Student: How does a binder grip a site where acidic and basic side chains sit among leucines, across a strand and a helix? The target is a formyltransferase family protein from Xenorhabdus, and the binder is a nanobody, with each chain numbered sequentially.

Target: MAPFWLNHFEKKIVNAHSAVLPYARGMYAIEQLTATGNKDAVERAAGATLHYVDTGIDTGAIIERKKLLSLWSLETIWAVKGESYLLAFELMKDYLERSKPFNFIDTLSVEYGTDSPLFTSKTFMDKVKRQAEYCFLKMKGI

Starting nanobody: DVQLQASGGGSVQAGGSLRLSCVASQNILSFDSMGWYRQVPGSQRERVALIDKRSIREAGSVEGRFTISRDNAKNSIYLQMNNLKPEDSAVYYCRAKTGDIYWGQGTQVTVSS

Here is the predicted structure of the unmutated complex.
């Protein structure tokens, strides 16, 4: 009984996601969120997240997040995505360069509801890409 | 020589709030980053939040309960700590980096249930 239970001790796998969890999950998350026209949602989600992988999509315990400070100074939604990738890379690079074992981060429960949308590559069609471009520029004008 | 003066710690009950302040002896825009770390006896210092030119970095363990901010005119950074839990009890240290790393003296935060 005990040996079997110990043998289910999980290896921790880490992922760096190019949006701030829990506010935008999945593929092309910040772009598709921007296409919804919700400026407050985009402000919360712009950045990157380092998290443990679990059985869901972008639902594992959050290790660290980077929020993008200069969101509205960027010229296009594509520039925002580029900065989010760089922040995600920086999170992973810092994690990999640690000289000591990372402290186990307790799973701070993050409840995933209507303000934690999950996006897929199937919904990222040309119309959505154009809508994301339009919505981002409209949000900047305000 | 960089001096960092941290303040604002104290005792609160769980669910309460505190605001930590850190005043630097020089223009904080000259630093690559500033931020807050915390330490309980017998443990390594844990990064809580950092701020640089491009981003704010937050530990998952504080999950949006803590907000780091910067006031350039006052050469200060702040940590607004909301919905405090007993596990947030620690000595909180202000940190600045520009080539070298500089630490403040720390300020005790104690959260009782």
């Amino acid at each position: 009984m005990a040996p079997f239970w110990l043998n289910h001790f999980e290896k921790k796998i880490v992922n760096a996601h190019s949006a701030v969890l829990p506010y935008a999950r999945g593929m092309y998350a910040i772009e598709q969120l921007t296409a919804t026209g919700n400026k407050d949602a985009v402000e919360r989600a712009a950045g990157a997240t380092l998290h443990y992988v679990d059985t869901g999509i972008d639902t594992g315990a959050i290790i660290e997040r980077k929020k993008l400070l200069s969101l509205w100074s960027l010229e296009t939604i594509w520039a925002v995505k580029g900065e989010s990738y760089l922040l995600a890379f920086e999170l992973m690079k810092d994690y990999l360069e640690r000289s000591k074992p990372f402290n186990f981060i307790d799973t701070l429960s993050v409840e995933y509801g209507t303000d934690s949308p999950l996006f897929t590559s199937k919904t990222f069609m040309d119309k959505v890409k154009r809508q994301a471009e339009y919505c981002f520029l409209k949000m900047k004008g305000i | 020589d960089v001096q960092l003066q941290a303040s604002g710690g104290g005792s609160v009950q769980a669910g309460g709030s505190l605001r930590l302040s850190c005043v630097a002896s020089q223009n904080i825009l000259s630093f690559d980053s500033m931020g807050w770390y915390r330490q309980v006896p017998g443990s390594q210092r844990e990064r809580v939040a950092l701020i640089d030119k491009r981003s704010i970095r937050e530990a998952g363990s504080v999950e949006g309960r803590f907000t780091i901010s910067r006031d350039n005119a006052k050469n200060s950074i702040y940590l607004q700590m909301n919905n405090l839990k007993p596990e947030d009890s620690a000595v909180y240290y202000c940190r600045a980096k520009t080539g070298d790393i500089y630490w403040g003296q720390g300020t005790q935060v104690t959260v009782s249930s």

Tutor: It has to satisfy backbone, charges and greasy patches together. At the start, binder R54, I56 and E58 in CDR2, plus framework G60, form backbone hydrogen bonds with target L69, K67, R65 and I63, respectively. All structures and binding effects here are computed predictions, not laboratory measurements. Each trial mutates the best design so far, the parent sequence.

Student: Binder A59 only grazes target I63 and E64. What does A59→G do?

Tutor: The predicted effect is negative, and the binder can no longer be placed with confidence. Glycine may loosen a stretch that pairs with the target's backbone.

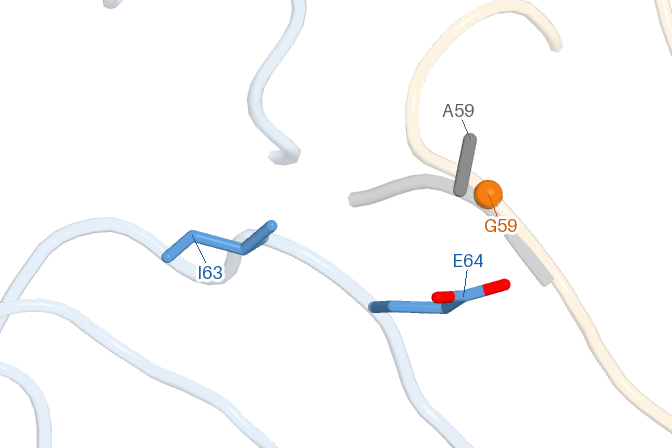
A59→G is shown beside target I63 and E64, with the old side chain gray, the new one orange and target residues blue. In every panel, a dashed line is a polar contact in that particular model; a bond that most other predictions lack is treated as absent in the text.

Student: And A59→H, at that same light contact?

Tutor: Its predicted effect is also negative. No reliable pose emerges, so there are no contacts to explain why.

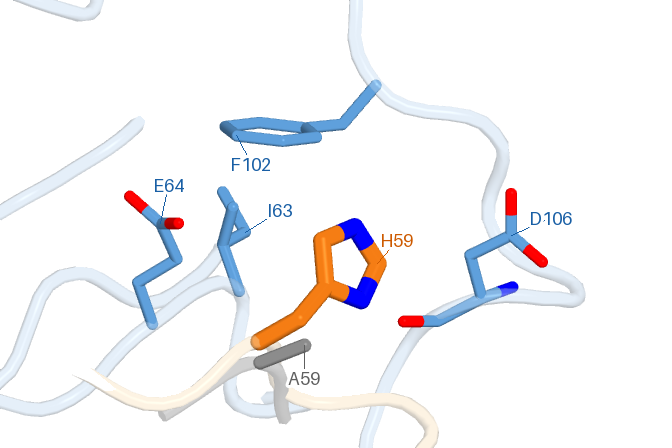
A59→H is shown with target I63, E64, F102 and D106.

Student: In CDR2, I51 rests against target L69. What about I51→Q?

Tutor: The predicted effect is positive, and Q51 joins the parent sequence. Glutamine still rests on that leucine, while binder E58 loses its packing and salt bridge with target K67. These contacts don't account for the gain.

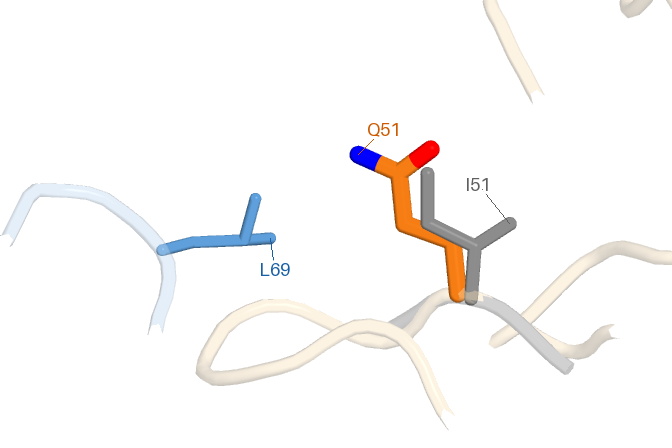
I51→Q is shown beside target L69.

Student: Binder R57 forms salt bridges with target E64 and D94 but lies against the positively charged K66. How does R57→N fare?

Tutor: It has a positive predicted effect and is carried forward. Asparagine hydrogen-bonds to target E64 and K66, and binder S55 gains a hydrogen bond to that lysine too. A neutral amide probably suits these adjacent opposite charges because it can engage both and repels neither.

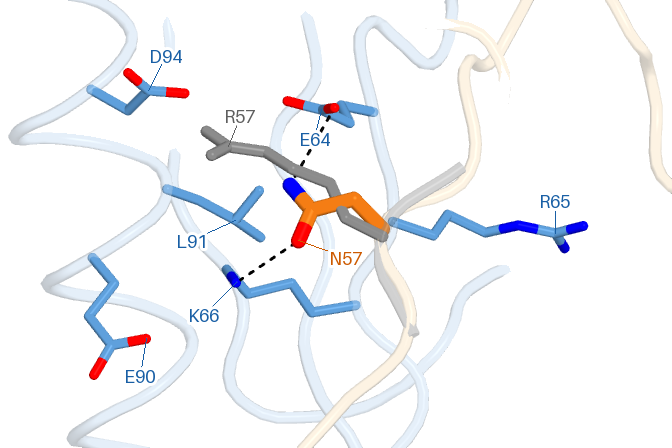
R57→N is shown among target E64, K66 and D94.

Student: What if N57→E replaces that amide between target E64 and K66?

Tutor: The predicted effect is strongly negative. Glutamate forms a salt bridge with target K66 but sits near the acidic E64 and D94, and binder S55 loses its hydrogen bond. Repulsion likely outweighs the new pairing.

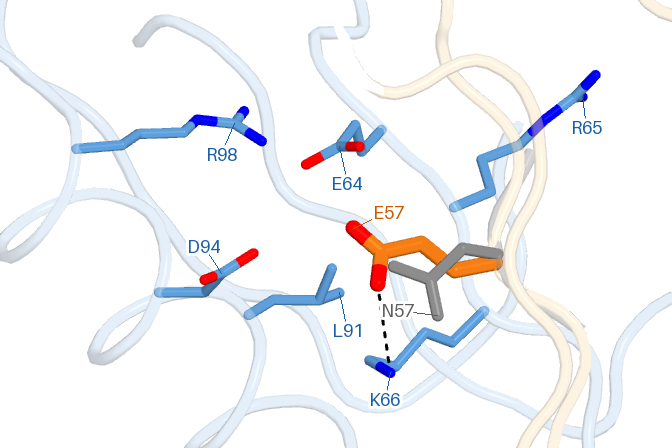
N57→E is shown among target E64, K66, L91 and D94.

Student: Suppose Q51→I, on target L69, comes with N57→Y, at target E64 and K66?

Tutor: Together they have a large negative predicted effect. I51 keeps the leucine contact, but tyrosine packs against target E64 without asparagine's hydrogen bonds. The binder shifts and, despite new contacts elsewhere, loses the backbone bond from its E58 to target R65 and the salt bridge from its R47 to target D94. The ring may be too bulky, though the reversion could contribute.

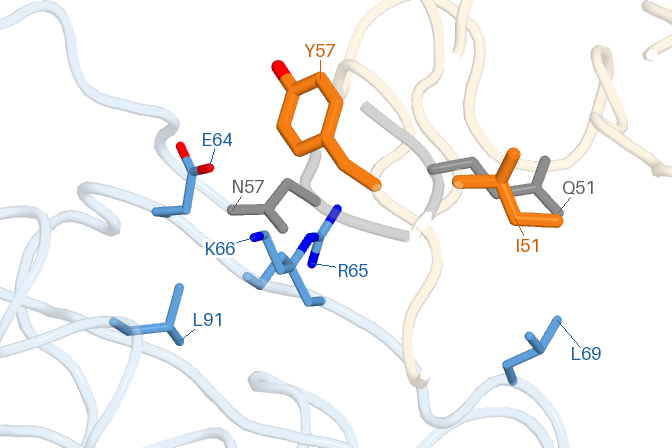
Q51→I and N57→Y are shown with target E64, K66 and L69.

Student: D100, in CDR3, has no lasting contact with the target. Does D100→R matter?

Tutor: The predicted effect is about neutral, so D100 stays. Arginine finds no steady partner either, which may be why reversing the charge matters little.

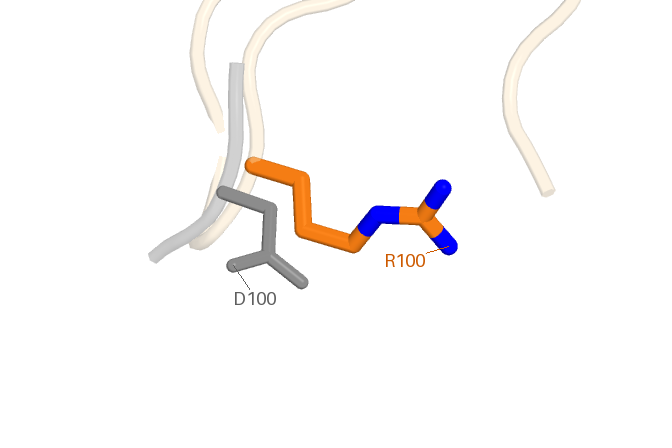
D100→R is shown with no target residue near enough to draw.

Student: Back at binder Q51, against target L69, what does Q51→W do?

Tutor: Predicted binding is essentially unchanged, and Q51 stays. Tryptophan touches the same leucine, and binder D52 gains a salt bridge with target K66. There seems to be room here, but no reward for bulk.

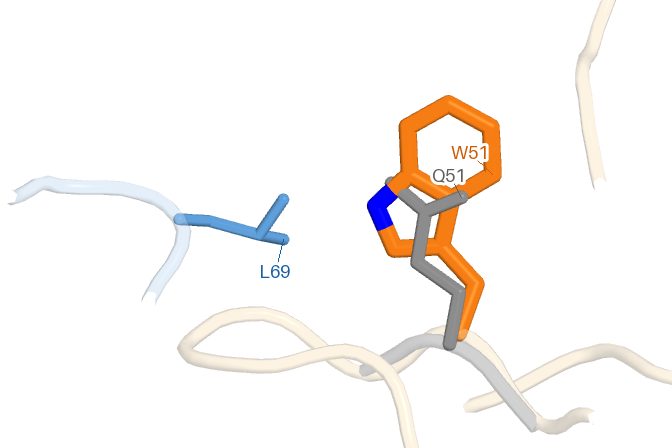
Q51→W is shown beside target L69.

Student: D52 in CDR2 just brushes target K66 and L69. What about D52→F?

Tutor: That mutation's predicted effect is strongly negative. The ring lies against target K66, L87, E90, L91 and D94, but the binder moves: its Q51 leaves target L69, and its N57 loses the hydrogen bond to target E64. Accommodating the ring apparently costs more than the packing returns.

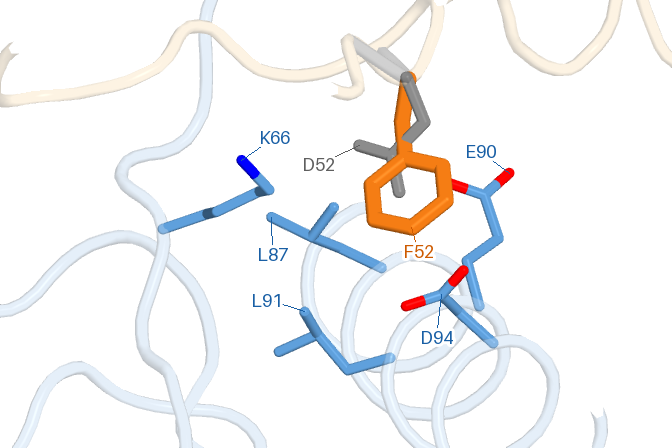
D52→F is shown with target K66, L87, E90, L91 and D94, the old binder overlaid on the new pose.

Student: Binder N57 hydrogen-bonds to target E64 and K66, while binder A59 skims target I63 and E64. What happens with N57→T and A59→H together?

Tutor: The predicted effect is positive, and both enter the parent sequence. Threonine packs against target E64 and K66, hydrogen-bonding to the lysine, while histidine reaches target D106. Binder S55 loses its hydrogen bond. Histidine alone was unfavorable in the starting design, so its effect may depend on its neighbors, or threonine may carry the gain. Neither can be credited separately.

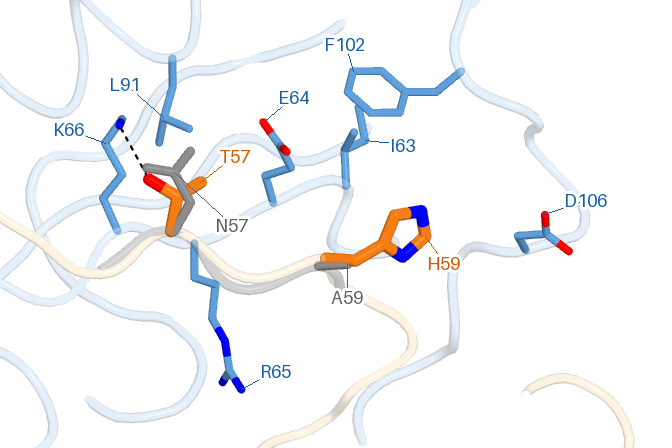
N57→T and A59→H are shown with target E64, K66 and D106.

Student: Binder D52 now sits near another acid, target E90. How about D52→E?

Tutor: The prediction hardly moves, so D52 remains. Glutamate reaches target K66 for a salt bridge but stays near E90, and that repulsion may limit any benefit.

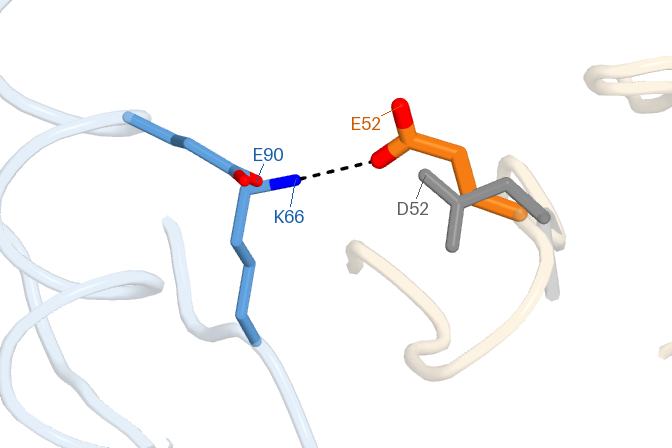
D52→E is shown with target K66 and E90.

Student: K53 in CDR2 makes only glancing contact with target L69. What does K53→N change?

Tutor: The predicted effect is roughly neutral, and K53 is kept. Asparagine has no stable target contact, suggesting that this side chain contributes little.

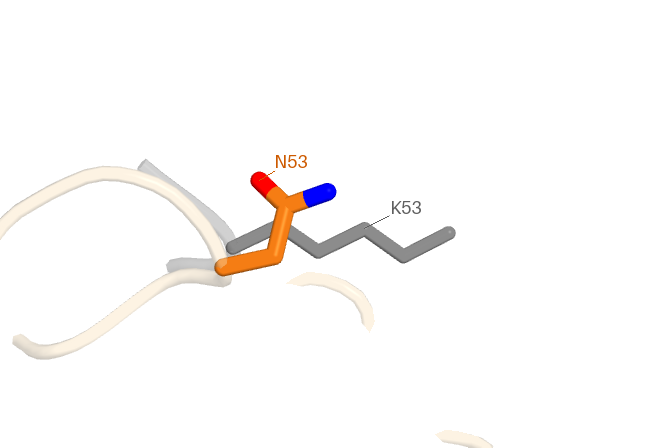
K53→N is shown with no target residue close enough to include.

Student: Binder D52 is near target E90, and binder S55 rests on target L87. What about D52→L with S55→T?

Tutor: The pair's predicted effect is strongly negative, with no dependable pose. As with phenylalanine, a hydrophobic residue at 52 may be unsuitable, but threonine's extra methyl could also crowd position 55.

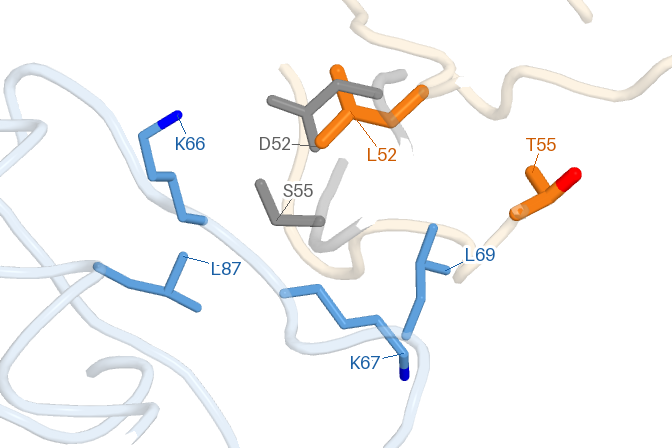
D52→L and S55→T are overlaid on the earlier pose, beside target K66, K67, L69 and L87.

Student: Binder Q51 and I56 both touch target L69, and I56 bonds to the backbone of target K67. What do Q51→I and I56→L do?

Tutor: They have a negative predicted effect. Those contacts persist, but target R65 trades its salt bridge with binder E58 for one with binder E63. Isoleucine at 51 already fared worse than glutamine, so leucine cannot be singled out.

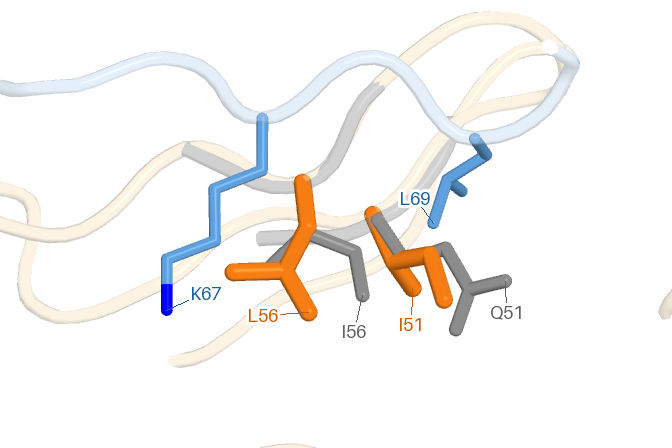
Q51→I and I56→L are shown with target K67 and L69.

Student: Binder R54 forms salt bridges with target E83 and E90 besides its backbone bond, and binder S55 touches target L87. What about R54→L with S55→K?

Tutor: The predicted effect is strongly negative, and the binder's placement becomes uncertain. Leucine cannot make those salt bridges, and lysine may fit poorly against target L87. Either could be responsible.

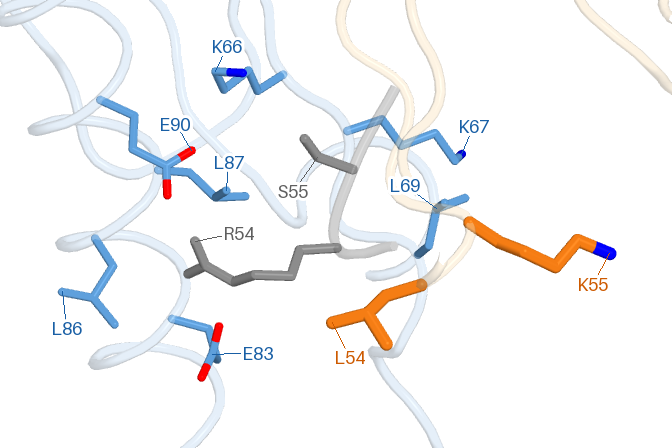
R54→L and S55→K are overlaid on the earlier pose, near target E83, L87 and E90.

Student: And R54→Y with S55→D, starting from those same contacts?

Tutor: Again the predicted effect is large and negative, without a trustworthy pose. The pair removes a positive charge and adds a negative one near the target's acidic helix, a plausible mismatch, though neither mutation is tested alone.

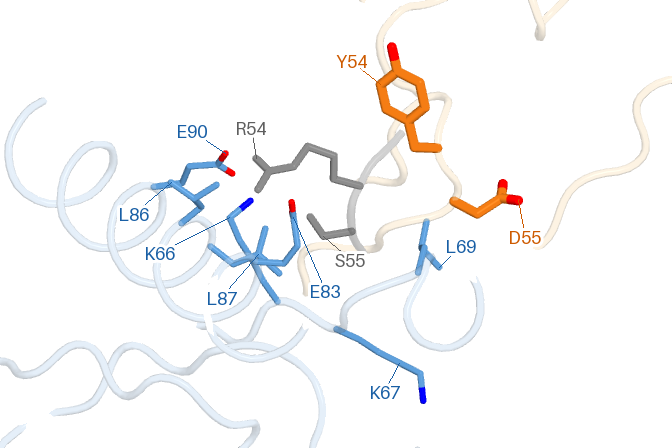
R54→Y and S55→D are overlaid on the earlier pose, near target E83, L87 and E90.

Student: Which design comes out best overall?

Tutor: The one carrying I51→Q, R57→T and A59→H. Its predicted binding is far better than the starting design's, and its interface is modelled with confidence.

Final nanobody: DVQLQASGGGSVQAGGSLRLSCVASQNILSFDSMGWYRQVPGSQRERVALQDKRSITEHGSVEGRFTISRDNAKNSIYLQMNNLKPEDSAVYYCRAKTGDIYWGQGTQVTVSS

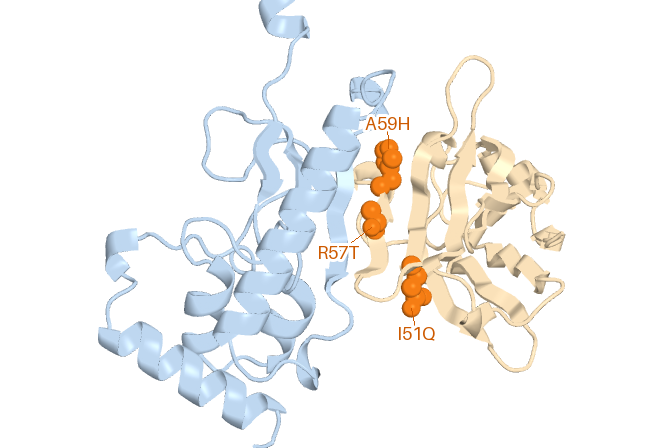
The final complex is shown with the target pale blue, the binder pale orange and side chains that differ from the start as orange spheres.

Student: So what does this target want from a binder?

Tutor: The predictions favor an interface carried by CDR2 and nearby framework, with binder positions 54, 56, 58 and 60 pairing with the target's backbone. The best design keeps complementary charges around them: binder R54 with target E83 and E90, binder E58 with target R65, and binder R47 with target E64 and D94. It also keeps its I56 against target L69 and its small S55 against target L87.

At binder 57, between opposite charges, the predictions favor a compact, neutral hydrogen-bonding residue: asparagine, or threonine accompanied by histidine at 59. They prefer glutamine or tryptophan to isoleucine at 51, and accept either acid at 52. They disfavor a charge at 57, phenylalanine at 52 and glycine at 59. Tyrosine at 57, leucine at 52 and replacements of R54 and S55 also look risky, though that evidence comes only from paired mutations.